Biochemist: A tryptophan stands out on the binding face of our target, a DUF1036 domain-containing protein from Streptomyces. The target sequence is: MISIWNNHTQTIGAVIEWFNPNCKGDPWEKAGWYVIEPGTTKQVWRGNHNFNRFWYGFVFAVDGRKWTGNFPETVPPQAFQWCRTISSSTSESVGMFEKDAAGSGSNWVWAFGEVIPIP

The starting design, a 90-residue minibinder, is: MRRSIRARLRRIGENVRELELVYRDADDGSVLFTVTVVIDDDDDDPYADVIIKKGDDVEERRIPKFEAYIMFNMFGLDDDDDEYEIVYDD

Predicted complex (target, then binder):
Amino acid sequence: MISIWNNHTQTIGAVIEWFNPNCKGDPWEKAGWYVIEPGTTKQVWRGNHNFNRFWYGFVFAVDGRKWTGNFPETVPPQAFQWCRTISSSTSESVGMFEKDAAGSGSNWVWAFGEVIPIP
Amino acid sequence: MRRSIRARLRRIGENVRELELVYRDADDGSVLFTVTVVIDDDDDDPYADVIIKKGDDVEERRIPKFEAYIMFNMFGLDDDDDEYEIVYDD
């Protein structure tokens, strides 16, 4: 499973993206917005995440802090779970970070904030 | 520590909306800080205003309107005077 630990002082919102071969033409799926309160951990993926080596994400906090990367992706401001090729008139591009599931085990925690993750 | 967040979305002008986030100590009810986001849906400004208040300290920031829209939706708020509250343990 994958969980997000908010180690920041403000509420964060998150998008995740993963390989899904059932998505026609571009086998990636994206979902958001996961809302994680300060100091808490939220499960964002229930099942075995090790079917997929690379996962992508975008995280921002209500104080304007962001955790981004170099992988452009379009996302809407509403809640969604879409194949990557789906967009809308209200969608905008964000920069996704990449995470490697190698060595993550069965309980993978993504930490965001100023304090190092609890092993 | 038990904390709470109360989020409230209000229409404050024809095309102007305000999201107010109040973070409290859930045990004594004291306000820790507030975050207020103000957006005009119809102006040509690509940014929204964010005001963070902690005691007497006030910080103002600007964020892309897109991020303000995400914040409105993150708390499930889509109407005037709509509210959301959660208690959490950090």

Structural biologist: That is target W33, which joins F60 and P77 in a nonpolar patch under the binder's helix. The binder's strands reach toward target Q10, T11, E37 and D63. Every structure and effect on binding here is computed, not measured.

Biochemist: If you swap binder E to W at position 67, what do you anticipate?

Structural biologist: A predicted decline, so the starting design remains the parent sequence. This helix glutamate forms a salt bridge with target K66. Tryptophan adds contact with target F58 and V94 but gives up that bridge, and binder R61 loses its own with target D63. The added surface apparently cannot make up for them.

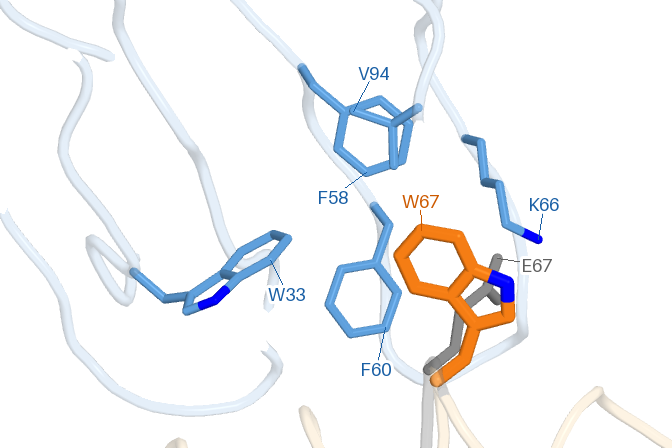
E to W at position 67, with the old side chain gray, the new one orange, and target W33, F58, F60, K66 and V94 blue. The close-ups each come from a single predicted structure, whose polar contacts are dashed; a bond that most other predictions lack is treated as absent in the text.

Biochemist: Does I to V at position 70 make a better binder?

Structural biologist: Yes, by prediction, and the swap is kept. Valine, one carbon smaller, still meets target W33, F60 and P77, while binder F66 now reaches W33 too. A smaller side chain may let the helix settle more snugly.

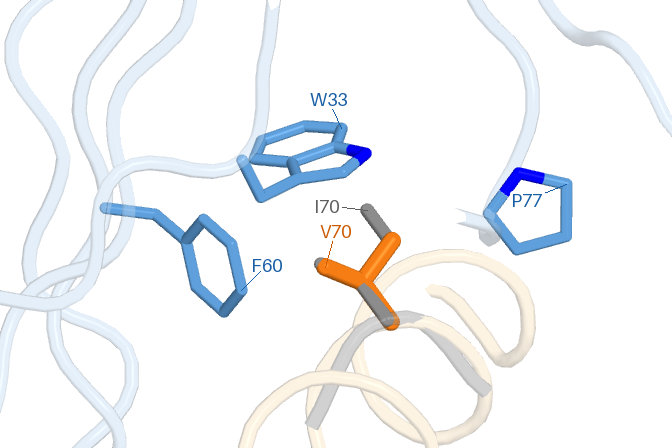
I to V at position 70, beside target W33, F60 and P77.

Biochemist: Is I to R at position 86 affinity-enhancing, affinity-reducing or neutral?

Structural biologist: Affinity-enhancing in the model, so it joins the parent sequence. Either residue on this sixth strand only grazes target E37. Binder Y84 gains a hydrogen bond to E37 as binder I5 eases away, so the benefit may be indirect.

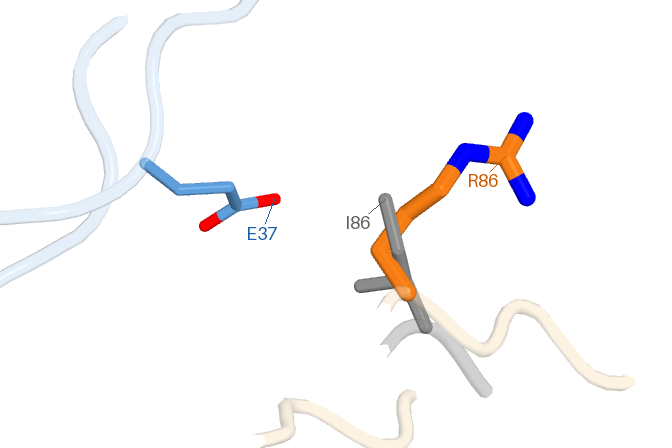
I to R at position 86, beside target E37.

Biochemist: Would D to G at position 79, with D to N at position 90, disrupt binding?

Structural biologist: No, predicted binding improves, and both carry forward. Loop position 79 has no lasting target contact either way, and the terminal residue stays against target G39. Shedding negative charge near a site with several acidic residues might help, but neither swap can be credited alone.

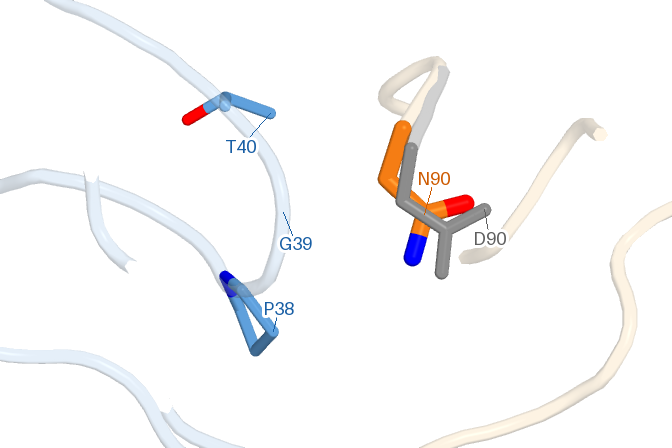
D to N at position 90, beside target P38, G39 and T40.

Biochemist: Does it bind better with I to R at position 5 and Y to V at position 23?

Structural biologist: No, it is predicted to be far worse. On the first strand, arginine gains a salt bridge with target E37. On the second, valine loses the tyrosine's hydrogen bonds to target T11, backbone included, and its fit against Q10 and P38. That loss probably dominates, though the swaps come together.

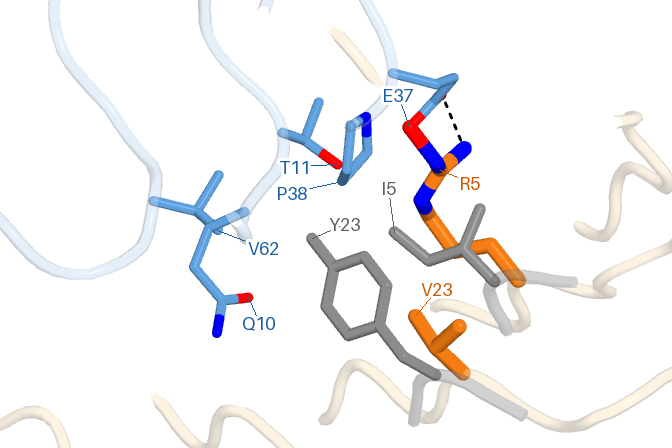
Y to V at position 23 and I to R at position 5, with target Q10, T11, E37, P38 and V62.

Biochemist: What would you expect from L to W at position 21?

Structural biologist: A large computed decline. Both residues rest on target V62 from the second strand, but binder V50 loses contact with target D63. The bulky ring may wedge the surfaces apart.

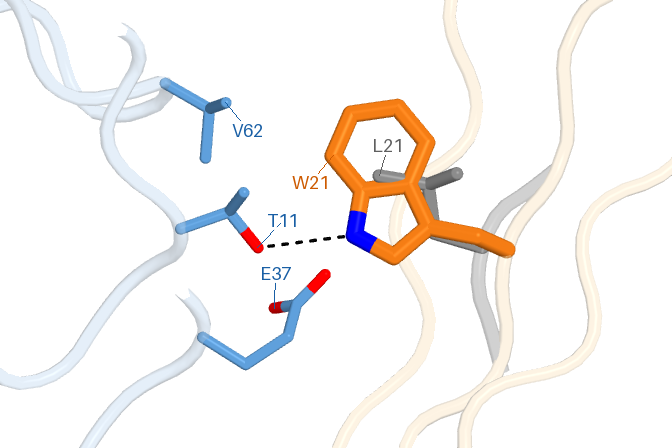
L to W at position 21, with the old binder laid onto the new pose near target T11, E37 and V62.

Biochemist: Do Y to I at position 23 and F to E at position 75 improve the binder?

Structural biologist: No, the candidate is modelled as far worse. Isoleucine keeps none of the tyrosine's contacts. In the helix, a ring lying against target T11 becomes a negative charge near target E37. Lost hydrogen bonds and repulsion could both contribute.

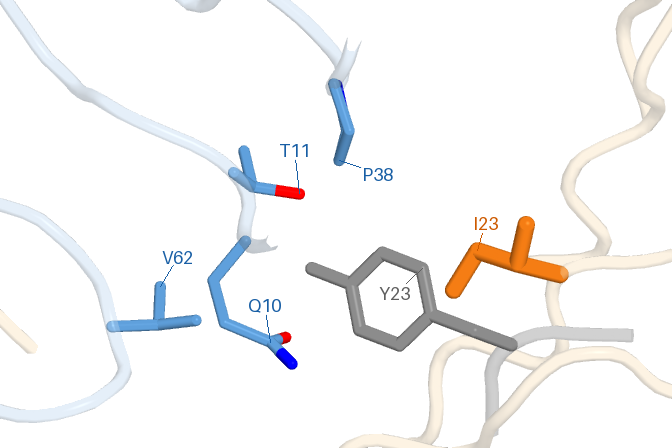
Y to I at position 23, beside target Q10, T11, P38 and V62.

Biochemist: How do you classify V to H at position 35 with Y to I at position 69?

Structural biologist: As affinity-reducing, by prediction. On the third strand, histidine keeps valine's contact with target V62, reaches D63 and hydrogen bonds to Q10. The helix isoleucine engages target P77 more than tyrosine does. Binder V50 slips off target D63, but the contacts don't clearly explain the decline.

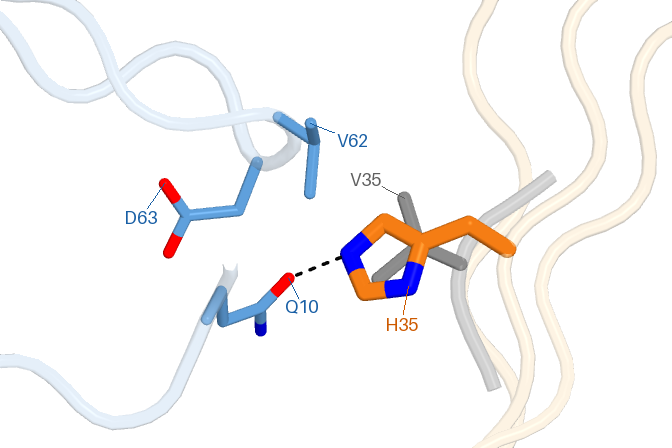
V to H at position 35, beside target Q10, V62 and D63.

Biochemist: Would I to D at position 5 and V to Q at position 70 disrupt binding?

Structural biologist: Yes, severely, in the prediction. Aspartate hydrogen bonds to target T11, which isoleucine only brushes, but brings like charge near E37. Glutamine keeps valine's neighbours, placing a polar amide against target W33, F60 and P77. Either mismatch could be costly.

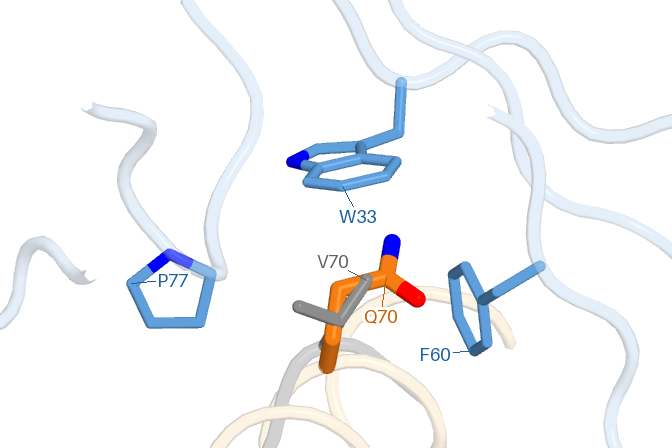
V to Q at position 70, beside target W33, F60 and P77.

Biochemist: Is binding better with M to E at both positions 71 and 74?

Structural biologist: No, it is computed to be far worse. In the parent sequence, these helix methionines together cover target G13, V35, F60 and V62. Burying carboxylates there should be expensive, but the candidate cannot be placed reliably, so its contacts are unknown.

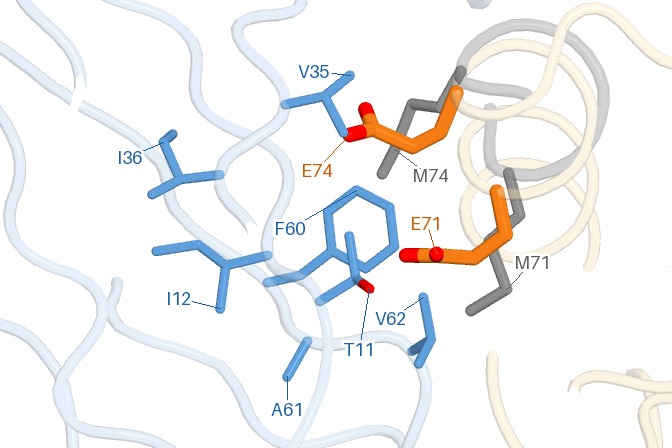
M to E at positions 71 and 74, laid onto the earlier design's pose near target V35, F60 and V62.

Biochemist: What do you anticipate from E to S at position 60 with V to L at position 70?

Structural biologist: A steep predicted decline. Binder position 60, on the fifth strand, makes no stable target contact either way. Leucine occupies valine's patch, but binder F66 loses target W33. That fits a preference for a small residue at 70, without isolating it.

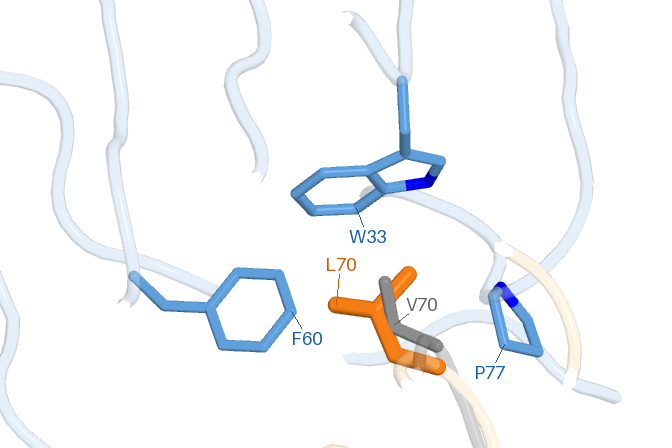
V to L at position 70, beside target W33, F60 and P77.

Biochemist: Do I to V at position 63 and Y to R at position 88 make a better binder?

Structural biologist: No, a far worse one is predicted. Binder position 63 only skims target G64 in both. On the sixth strand, tyrosine spans target E37, P38 and T40, whereas arginine retains just E37, and binder N90 leaves target G39. The flat ring likely supports this edge.

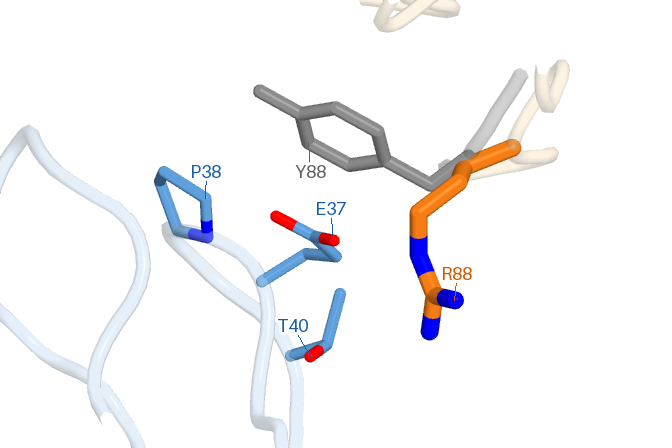
Y to R at position 88, beside target E37, P38 and T40.

Biochemist: How would you class Y to R at position 69?

Structural biologist: Affinity-reducing, as modelled. Both helix residues scarcely reach target P77. Binder I5 gains contact with target E37 and binder V50 loses target D63, but the cause is unclear.

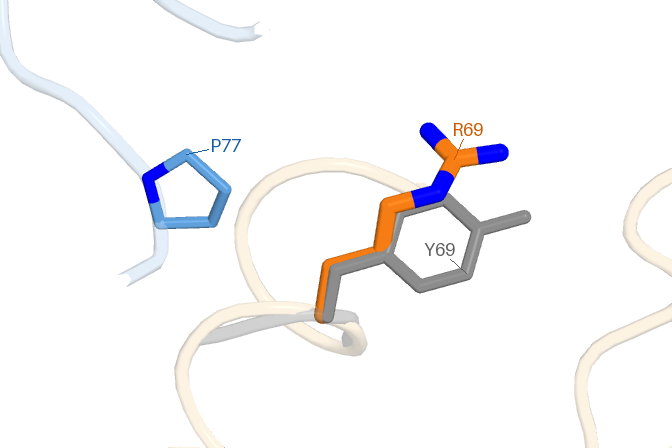
Y to R at position 69, beside target P77.

Biochemist: Would M to G at position 1 disrupt binding?

Structural biologist: No, predicted binding looks undisturbed, and the parent sequence stays. Neither residue engages the target. Binder V50 loses target D63 here too, so that loss alone is a poor explanation for the earlier declines.

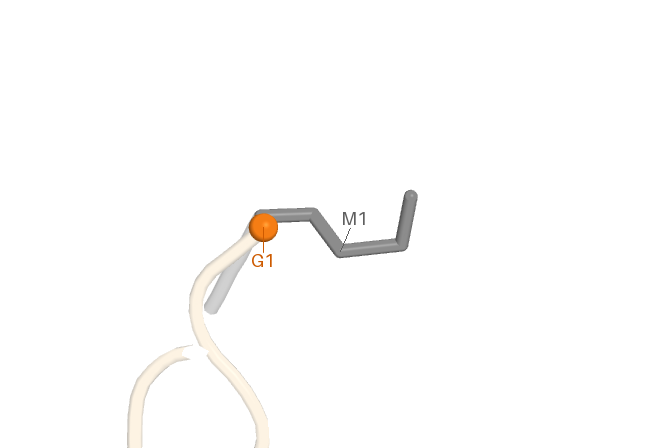
M to G at position 1, with no target residue close enough to draw.

Biochemist: Does it bind better with F to M at position 66 and V to M at position 70?

Structural biologist: No, far worse by prediction. In the helix, binder F66 spreads over target W33, V75, P76, P77 and E92, while methionine keeps only E92. Position 70 holds its neighbours with a longer chain, and binder E67 loses target F60. Lost aromatic coverage and crowding are both plausible.

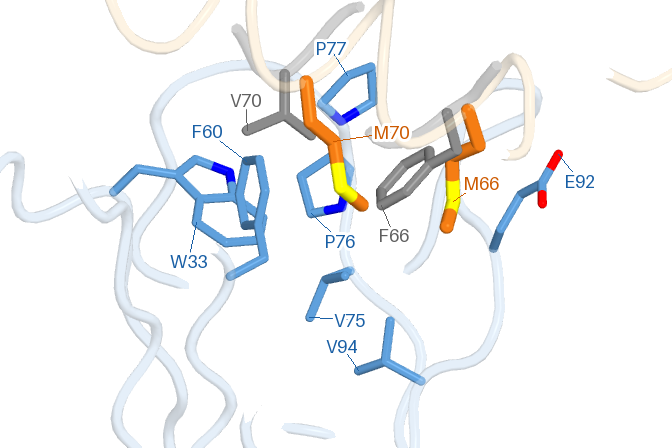
F to M at position 66 and V to M at position 70, with target W33, F60, V75, P76, P77 and E92.

Biochemist: What would you expect from I to V at position 5 with F to S at position 33?

Structural biologist: A predicted improvement, and both are kept. Position 5 stays at the fringe of target T11 and E37. On the third strand, serine hydrogen bonds to target Q10, where phenylalanine simply leans on it, and binder V35 now reaches Q10 too. A small polar partner may suit that amide, though neither swap appears alone.

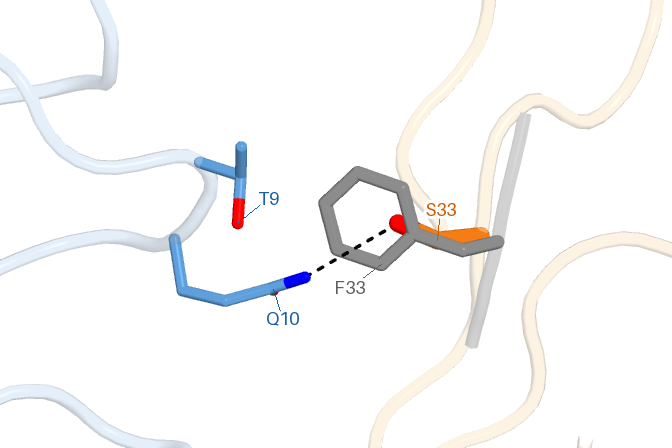
F to S at position 33, beside target T9 and Q10.

Biochemist: Does K to Y at position 54 make a better binder?

Structural biologist: No, it is predicted to be about the same, and is not kept. From the fourth strand, tyrosine rests against target T9, which lysine hardly reaches, but the added contact brings no evident benefit.

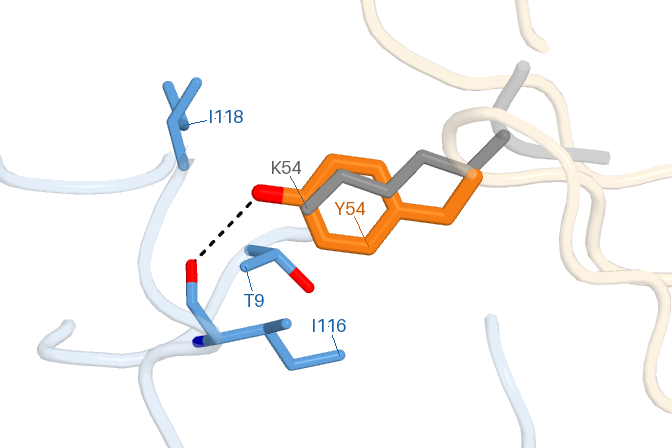
K to Y at position 54, beside target T9, I116 and I118.

Biochemist: Which design comes out best?

Structural biologist: The one combining I to V at positions 5 and 70, F to S at 33, D to G at 79, I to R at 86 and D to N at 90. It is predicted to be far better than the start, with a confidently modelled interface: MRRSVRARLRRIGENVRELELVYRDADDGSVLSTVTVVIDDDDDDPYADVIIKKGDDVEERRIPKFEAYVMFNMFGLDGDDDEYERVYDN

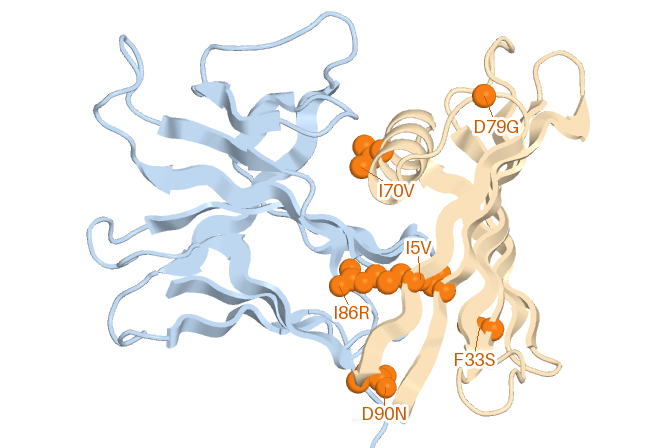
The final complex, with the target pale blue, the binder pale orange and side chains that differ from the start as orange spheres.

Biochemist: So what does this target want from a binder?

Structural biologist: The predictions favor a nonpolar helix face over target W33, F60, V62 and P77, with aromatic F66, small V70, and M71 and M74, flanked by F75. Around it, they favor salt bridges from binder E67 to target K66 and binder R61 to target D63. On the binder's strands, they favor Y23 hydrogen bonding to target T11, Y88 lying across target P38, and probably a small polar residue at 33 facing target Q10.

They disfavor tryptophan at binder positions 21 and 67, larger or polar residues at 70, arginine at 69, and acids on the nonpolar patch or near target E37. Many of these preferences rest on paired swaps, so the small valine at 70, which wins on its own, is among the best supported.